# Fitting a nanobody to a four-helix bundle

A charged glutamate sits among leucines and a valine on the helical face of our target, a bacterial four-helix bundle protein. Lysines and more glutamates border this oily patch, so a binder meets two kinds of chemistry side by side.

The target sequence: MKTERKNINRGFKRLNVWKDSVLLYILAYKIFGKFPFELKKIAANNIDAAHSISRNIAEGYCRRSLKEYLNHLNIALGSCGEFHSCYESCMQAEQISEEEYEELDVLHYKVENQLLKLIESLQRKQKGGQWKNTFPVE

The starting nanobody: QVQLQESGGGLVQPGGSLRLSCAASGDTSSINHMGWYRQSPGKQRELVATIFLSGITLHVYSVKGRFTISRENAKNAWYLQMNSLKPEDTGVYYCHAMTIDGGDSWGQGTQVTVSS

Computed backbone of the complex, before any changes:
Amino acid sequence: MKTERKNINRGFKRLNVWKDSVLLYILAYKIFGKFPFELKKIAANNIDAAHSISRNIAEGYCRRSLKEYLNHLNIALGSCGEFHSCYESCMQAEQISEEEYEELDVLHYKVENQLLKLIESLQRKQKGGQWKNTFPVE
Amino acid sequence: QVQLQESGGGLVQPGGSLRLSCAASGDTSSINHMGWYRQSPGKQRELVATIFLSGITLHVYSVKGRFTISRENAKNAWYLQMNSLKPEDTGVYYCHAMTIDGGDSWGQGTQVTVSS
Repeated sequence: MKTERKNINRGFKRLNVWKDSVLLYILAYKIFGKFPFELKKIAANNIDAAHSISRNIAEGYCRRSLKEYLNHLNIALGSCGEFHSCYESCMQAEQISEEEYEELDVLHYKVENQLLKLIESLQRKQKGGQWKNTFPVE
Repeated sequence: QVQLQESGGGLVQPGGSLRLSCAASGDTSSINHMGWYRQSPGKQRELVATIFLSGITLHVYSVKGRFTISRENAKNAWYLQMNSLKPEDTGVYYCHAMTIDGGDSWGQGTQVTVSS
């Protein structure tokens, strides 16, 4: 019998942006993980930048307040920019193929837009006073 | 617009095999990558496998070694070979395409039932 482990903090797994950011991380791992030994540090940095997107989404989700959630989502957006620069630079250096660049860029574009939409939605809730903190102090 | 049609679902005993097929029509040149998702009753639709433009594949951990995604570009089709089926594989299976604009296209779904 499989036990389903659920609580309020595990809700980030239902976010499409998180699911797609994990897919982007796996794609990055498969592309950059094949880099030769002399590029091993670049590959690790690129993979870490992709991974940071999903990490910050999950961290923000688990924070106590909407302000903290938005703060971490903005950090995740920064990681989107960092990762974009990573694979753009690798393409210009001819370290990845045009096909590899395109599949990274299409998926990154989707994740970035999902993240922007999530941030916008949460900012509207912040202005409207419609957010209840996940972990009330009382 | 891209239209997707699944086939190959059905009822199978544990340990059995099925092969799902997805045929794409319409603006098929806009497809960037393609895959399969599944939805069990009361749960969200979840990724099963993806094949990327470069030929890179991903299979989720629960199906790795049992399921294999493949594609046939000449027919604008992709497939999911499902071996060693388990009751927990039961659900509606959807073919999926992500287009170059980041959009999603979905089939109508095909039922897979694995019952002892």

Residues are numbered sequentially along each chain, not by an antibody scheme. All structures and binding outcomes here are computed, and experiments might tell a different story.

That glutamate is the target's E103. At the start, the binder's CDR2 loop hydrogen-bonds to it through L53 and S54, while F52, I56 and L58 cover target L23, I26, L27, K30 and I31. Binder N32 in CDR1 and M98 in CDR3 meet target V106, and binder D104 forms a salt bridge with target K110. Framework Q44 reaches target R14 and K19.

Each design is built on the current lead, the best sequence so far, and replaces it only by doing better.

## Design 1: G102Y

Our model suggests that G102Y hinders recognition of the target. The CDR3 glycine only grazes target V106 and K110, whereas tyrosine lies against V106 and Y109. The added contact doesn't explain the loss, though the loop may need glycine's flexibility.

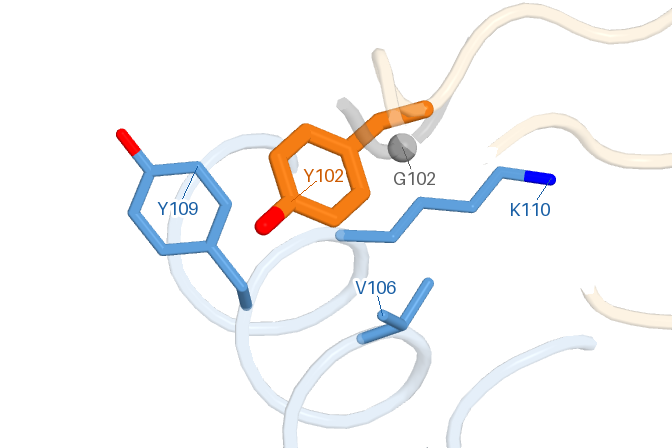
G102Y beside target V106, Y109 and K110, with the old side chain gray, the new one orange and target residues blue. Dashes in these pictures mark polar contacts in a single prediction; the description keeps to bonds found in a majority of the models.

## Design 2: D104Y

When D104Y is applied, the predicted hold on the target weakens sharply. Tyrosine in this CDR3 position rests against target K110 and hydrogen-bonds to target D20, and the backbone of binder G102 gains a hydrogen bond to K110. But the salt bridge is gone, and these neutral contacts seem a poor substitute for paired charges.

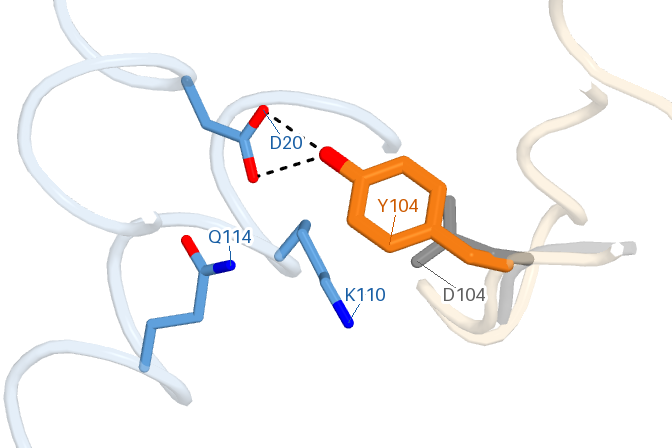
D104Y with target D20, K110 and Q114.

## Design 3: M98L

On this prediction, M98L makes binding stronger. Both side chains touch target V106, L107 and K110, so the gain doesn't come from new partners. Leucine is just as hydrophobic but has fewer rotatable bonds, and may give up less freedom when it settles in. The swap joins the current lead.

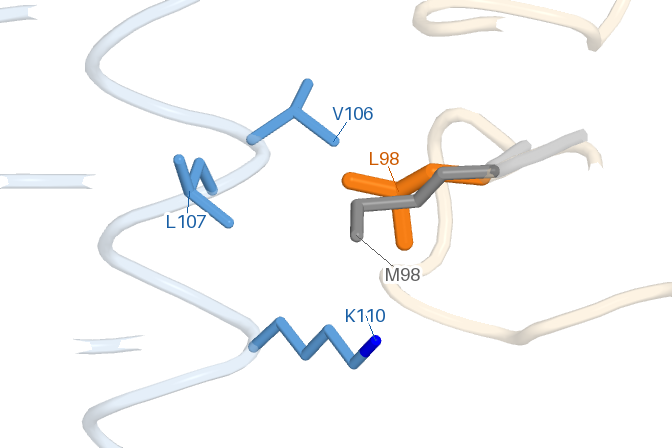
M98L with target V106, L107 and K110.

## Design 4: F52I

Grafting F52I onto the current lead loosens its modelled grip. The CDR2 phenylalanine spans target L23 and L27, while isoleucine leaves both and leans on target E103. Binder N32 also picks up E103, and binder L53 loses target E102. The smaller side chain probably can't cover the leucines as the ring does.

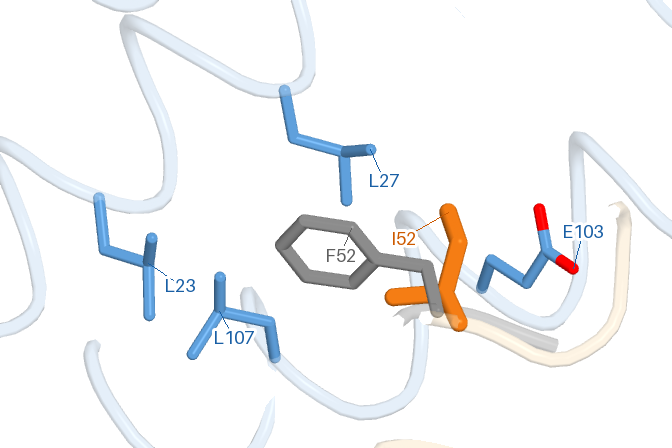
F52I with target L23, L27, E103 and L107.

## Design 5: T57I

Consider T57I. Predicted affinity stays about the same, so the current lead keeps its threonine. The CDR2 backbone here hydrogen-bonds to target K30, and with isoleucine only a faint touch remains. That suggests neither the bond nor the side chain contributes much.

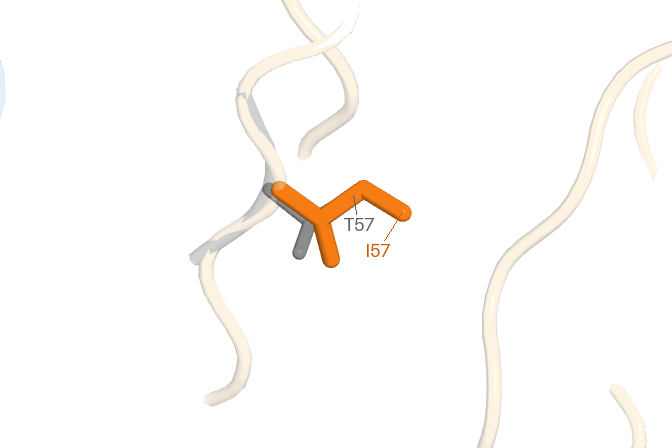
T57I, with no target residue near enough to be drawn.

## Design 6: I56V

What I56V produces in the model is weaker binding. Both residues sit against target K30, though binder L53 again loses target E102. Valine is one carbon shorter, so it may fill the space beside the lysine's hydrocarbon stem less snugly.

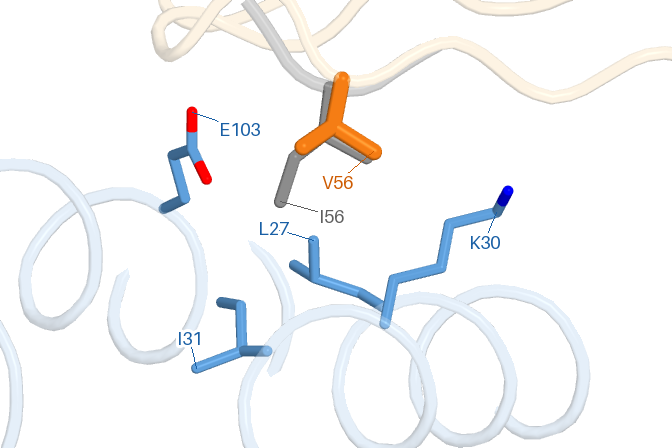
I56V with target L27, K30, I31 and E103.

## Design 7: S54A, I56L and G102P

Our model suggests that S54A, I56L and G102P together greatly hinder recognition. Alanine keeps the backbone hydrogen bond to target E103 but has no hydroxyl for the side-chain one. Leucine still meets target K30, and proline presses against target Y109 and K110.

Elsewhere, binder N32 and L53 gain packing against E103, L53 leaves target E102, and binder I100 reaches target V106. The missing hydroxyl is a plausible culprit, but the three swaps can't be separated.

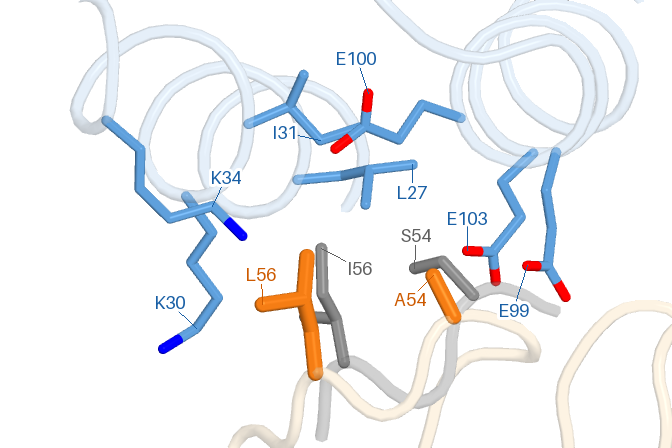
I56L and S54A with target residues including K30, I31 and E103.

## Design 8: N32Y

With N32Y in CDR1, binding is expected to weaken. Tyrosine keeps asparagine's contact with target V106 and adds target E102, just as binder L53 loses E102. The bulky ring may be displacing a neighbor more than extending the interface.

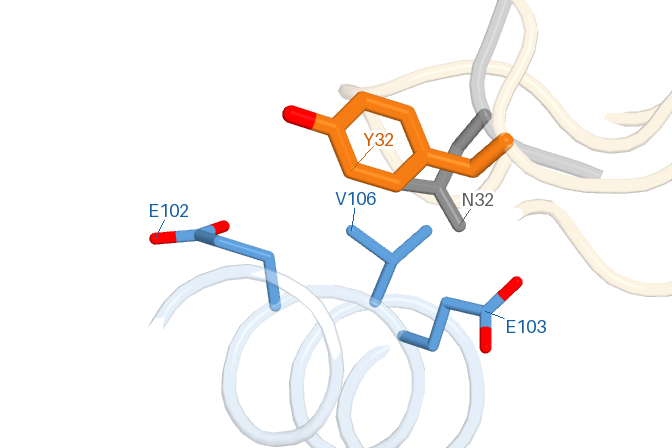
N32Y with target E102, E103 and V106.

## Design 9: F52L, S54N and L98A

On this prediction, F52L, S54N and L98A make binding far weaker. The model can't place this binder reliably, so there are no new contacts to read. The swaps remove the ring over target L23 and L27, replace the serine bonded to target E103, and shrink the side chain against target V106 and L107. Any or all could be responsible.

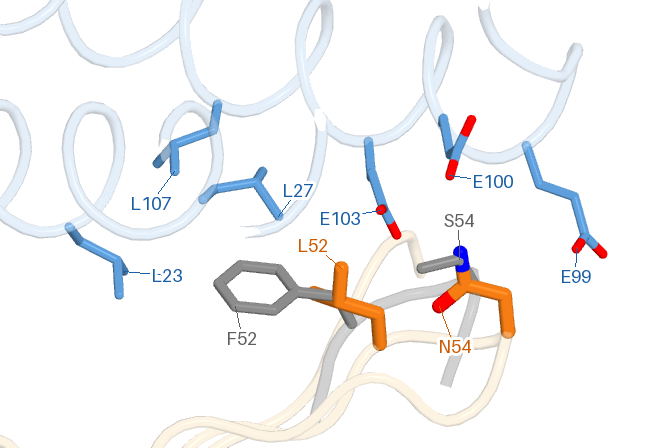
S54N and F52L overlaid on the earlier pose, near target L23, L27 and E103.

## Design 10: L58I

Grafting L58I onto the current lead improves its predicted grip. Leucine at this CDR2 position touches target I26, while isoleucine reaches L23 and K30 as well. The two are isomers, so shape is the likely difference: branching nearer the backbone seems to suit this stretch of helix. Binder Y61 and E88 also gain contacts with target K2 and M1, respectively. I58 is carried forward.

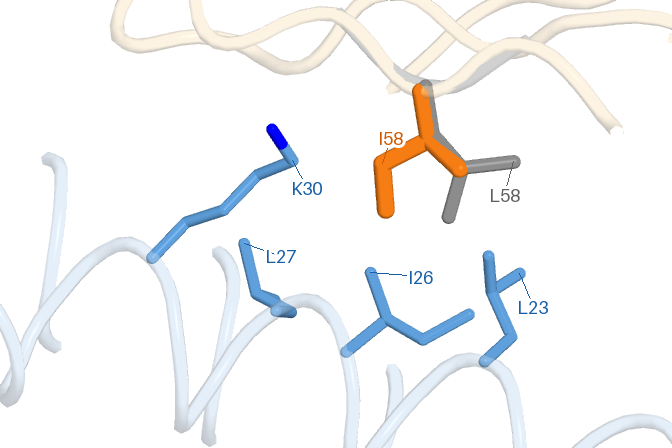
L58I with target L23, I26, L27 and K30.

## Design 11: N32L, I56Y and T57Y

Consider N32L, I56Y and T57Y together. Modelled affinity falls steeply. Binder L32 keeps target V106, and Y57 makes a backbone hydrogen bond to target K30. Y56 retains K30 and I31, reaches target K34 and hydrogen-bonds to target E100, but gives up the lead's contact with target L27. Binder Y61 also loses target K2.

Trading hydrophobic cover for contacts on the charged rim may be costly, though no single swap can be blamed.

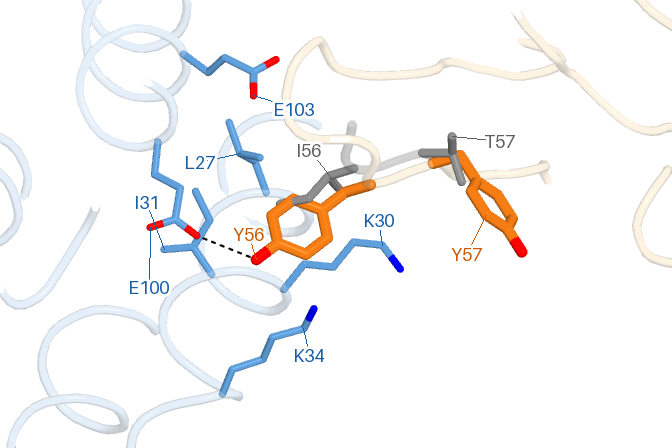
I56Y and T57Y with target L27, K30, I31, K34 and E100.

## Design 12: S54D

What S54D produces is much weaker predicted binding, with no trustworthy placement on the target. Serine hydrogen-bonds to target E103 through both backbone and side chain. Aspartate can't donate the side-chain bond, and it would bring a negative charge close to target E99, E100 and E103. Repulsion probably compounds the loss.

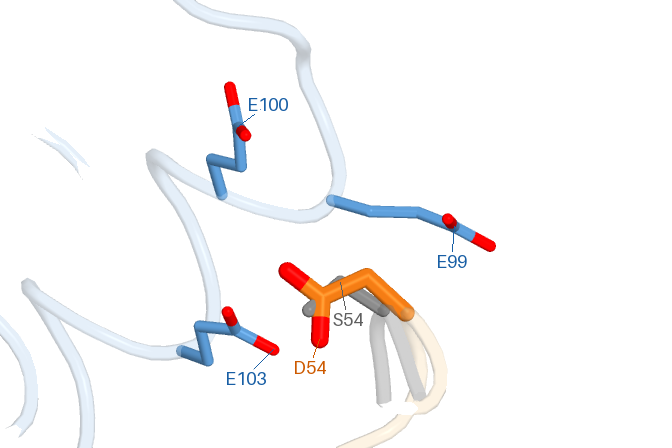
S54D overlaid on the earlier pose, near target E99, E100 and E103.

## Design 13: D104Y

Our model suggests that D104Y, now on a lead carrying L98 and I58, hinders recognition. The salt bridge to target K110 disappears, and this time tyrosine finds no lasting partner. Binder Q44 loses its hydrogen bond to the backbone of target R14, and binder Y61 loses target K2. The drop is less severe than in design 2, but both point to the value of the charge pair.

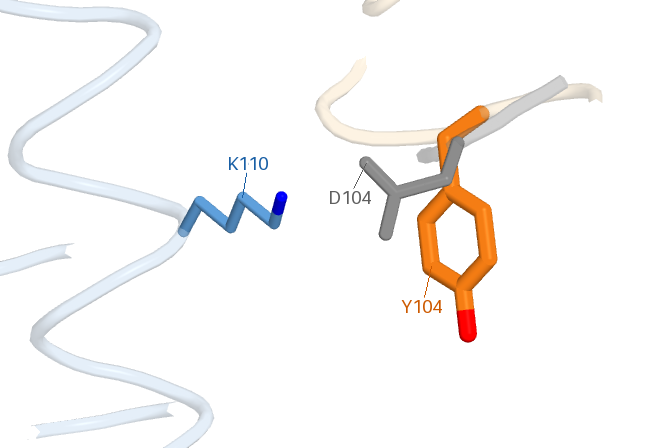
D104Y with target K110.

## Design 14: N32V, H33S and G103E

When N32V, H33S and G103E are applied, binding is predicted to strengthen. In CDR1, valine keeps target V106 and adds target E102, while serine gives up histidine's faint touch on target L107. The binder's new E103, in CDR3, has no steady contact, just like the glycine before it. Binder F52 loses target L23, L98 loses target K110, and Y61 loses target K2.

Unlike the tyrosine in design 8, valine reaches E102 while binder L53 stays there too. That may help, but the contacts don't clearly explain the gain, and credit belongs to the trio. All three enter the current lead.

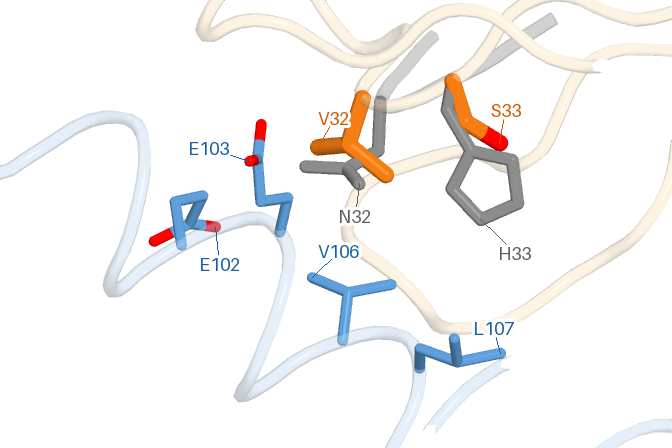
N32V and H33S with target E102, E103, V106 and L107.

## Design 15: F52L

On this prediction, F52L makes binding weaker. Phenylalanine now touches target L27, E103 and L107, and leucine fails to reach L107. Binder L53 shifts its packing from target E102 to E103, and framework R45 gains a backbone hydrogen bond to target K19. As with isoleucine, a smaller side chain seems to leave part of the leucine patch uncovered.

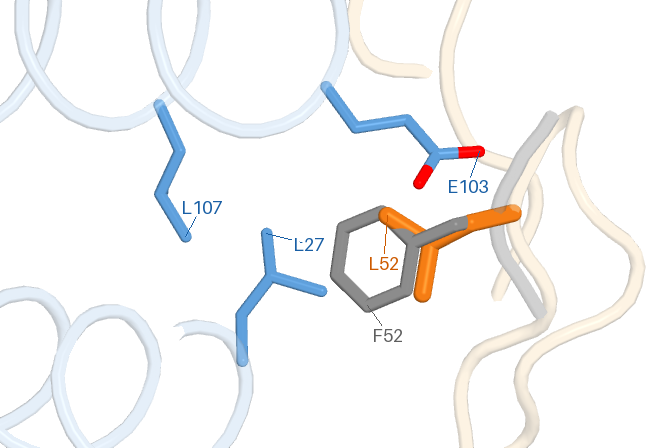
F52L with target L27, E103 and L107.

## Design 16: L53H, L98D and D104W

Grafting L53H, L98D and D104W onto the current lead greatly loosens its computed grip. Histidine keeps the backbone bond to target E103 and adds a hydrogen bond to target E99, but loses target E102. Tryptophan makes no steady contact, and binder D98 takes over the salt bridge to target K110.

The charge pair thus survives, but leucine's cover of target V106 and L107 does not. That may be a poor trade, although the swaps are tested only as a group.

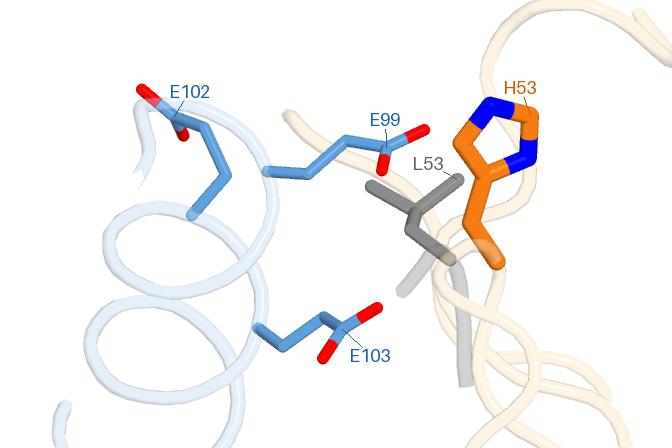
L53H with target E99, E102 and E103.

## Design 17: V32I, I56A and G102Y

Consider V32I, I56A and G102Y. Predicted affinity is far lower. Binder I32 keeps target V106 but moves from target E102 to E103. Alanine only brushes target L27 and K30 and loses I31, while tyrosine again lies against target V106 and Y109. Binder L53 loses E102, and L98 loses target L107.

Shortening position 56 and adding Y102 each set back an earlier lead, so both may contribute.

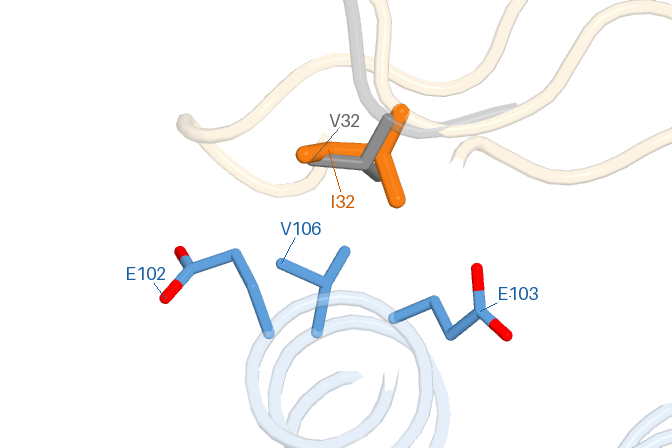
V32I with target E102, E103 and V106.

## Design 18: S54D, I58T and D104G

What S54D, I58T and D104G produce is far weaker modelled binding, and the binder's position is too uncertain to interpret. Threonine puts a polar group where isoleucine covers target L23, I26, L27 and K30, and glycine can't pair with target K110. S54D alone has a similar effect in design 12, so we learn little about the other two.

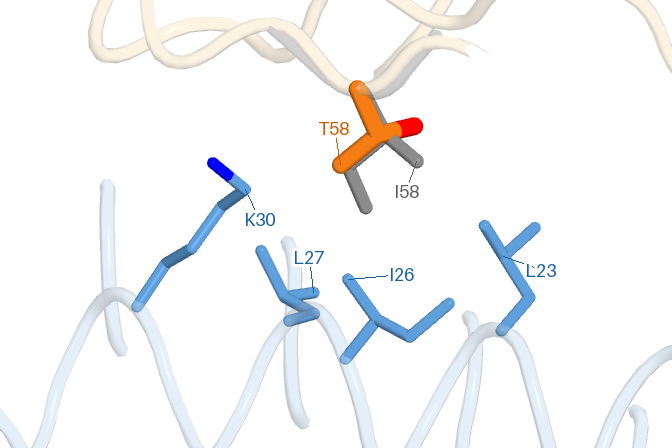
I58T overlaid on the earlier pose, near target L23, I26, L27 and K30.

## The best design

Design 14 comes out on top, carrying N32V, H33S, L58I, M98L and G103E. It is predicted to bind far better than the starting nanobody, and the model is confident about its interface.

Its sequence: QVQLQESGGGLVQPGGSLRLSCAASGDTSSIVSMGWYRQSPGKQRELVATIFLSGITIHVYSVKGRFTISRENAKNAWYLQMNSLKPEDTGVYYCHALTIDGEDSWGQGTQVTVSS

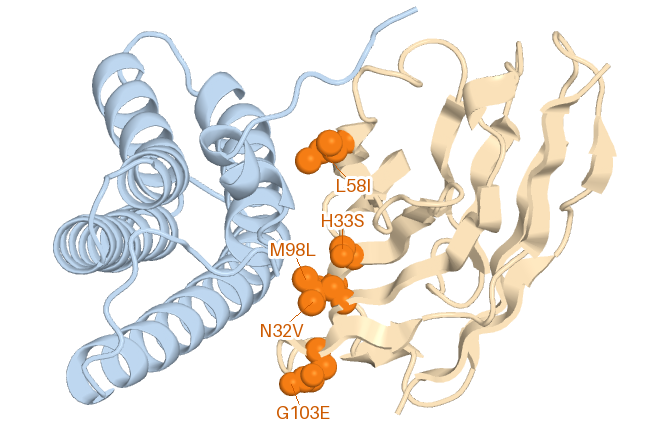
The final complex, with the target pale blue, the binder pale orange and side chains changed from the start shown as orange spheres.

## What this target wants

The predictions favor closely fitted hydrophobic side chains over the target's oily patch. On the binder, that means an aromatic ring at 52 against target L27 and L107, isoleucines at 56 and 58 across the stretch from target L23 to I31, and leucine at 98 against target V106 and L107. Valine at 32 fits too, though it is supported only alongside S33 and E103.

Two polar anchors are also favored: a small hydrogen-bond donor, serine, at binder 54 for target E103, and a negative charge at binder 104 for target K110. Binder L53 adds a backbone bond to E103, and framework Q44 and L47 remain in contact, though neither is tested. Position 57 tolerates isoleucine.

The model argues against an acid at binder 54, smaller side chains at 52 or 56, and tyrosine at 32, 102 or 104. Several designs gain contacts and still fall behind, so the predictions favor refining the fit around the existing anchors over adding bulk to reach new partners.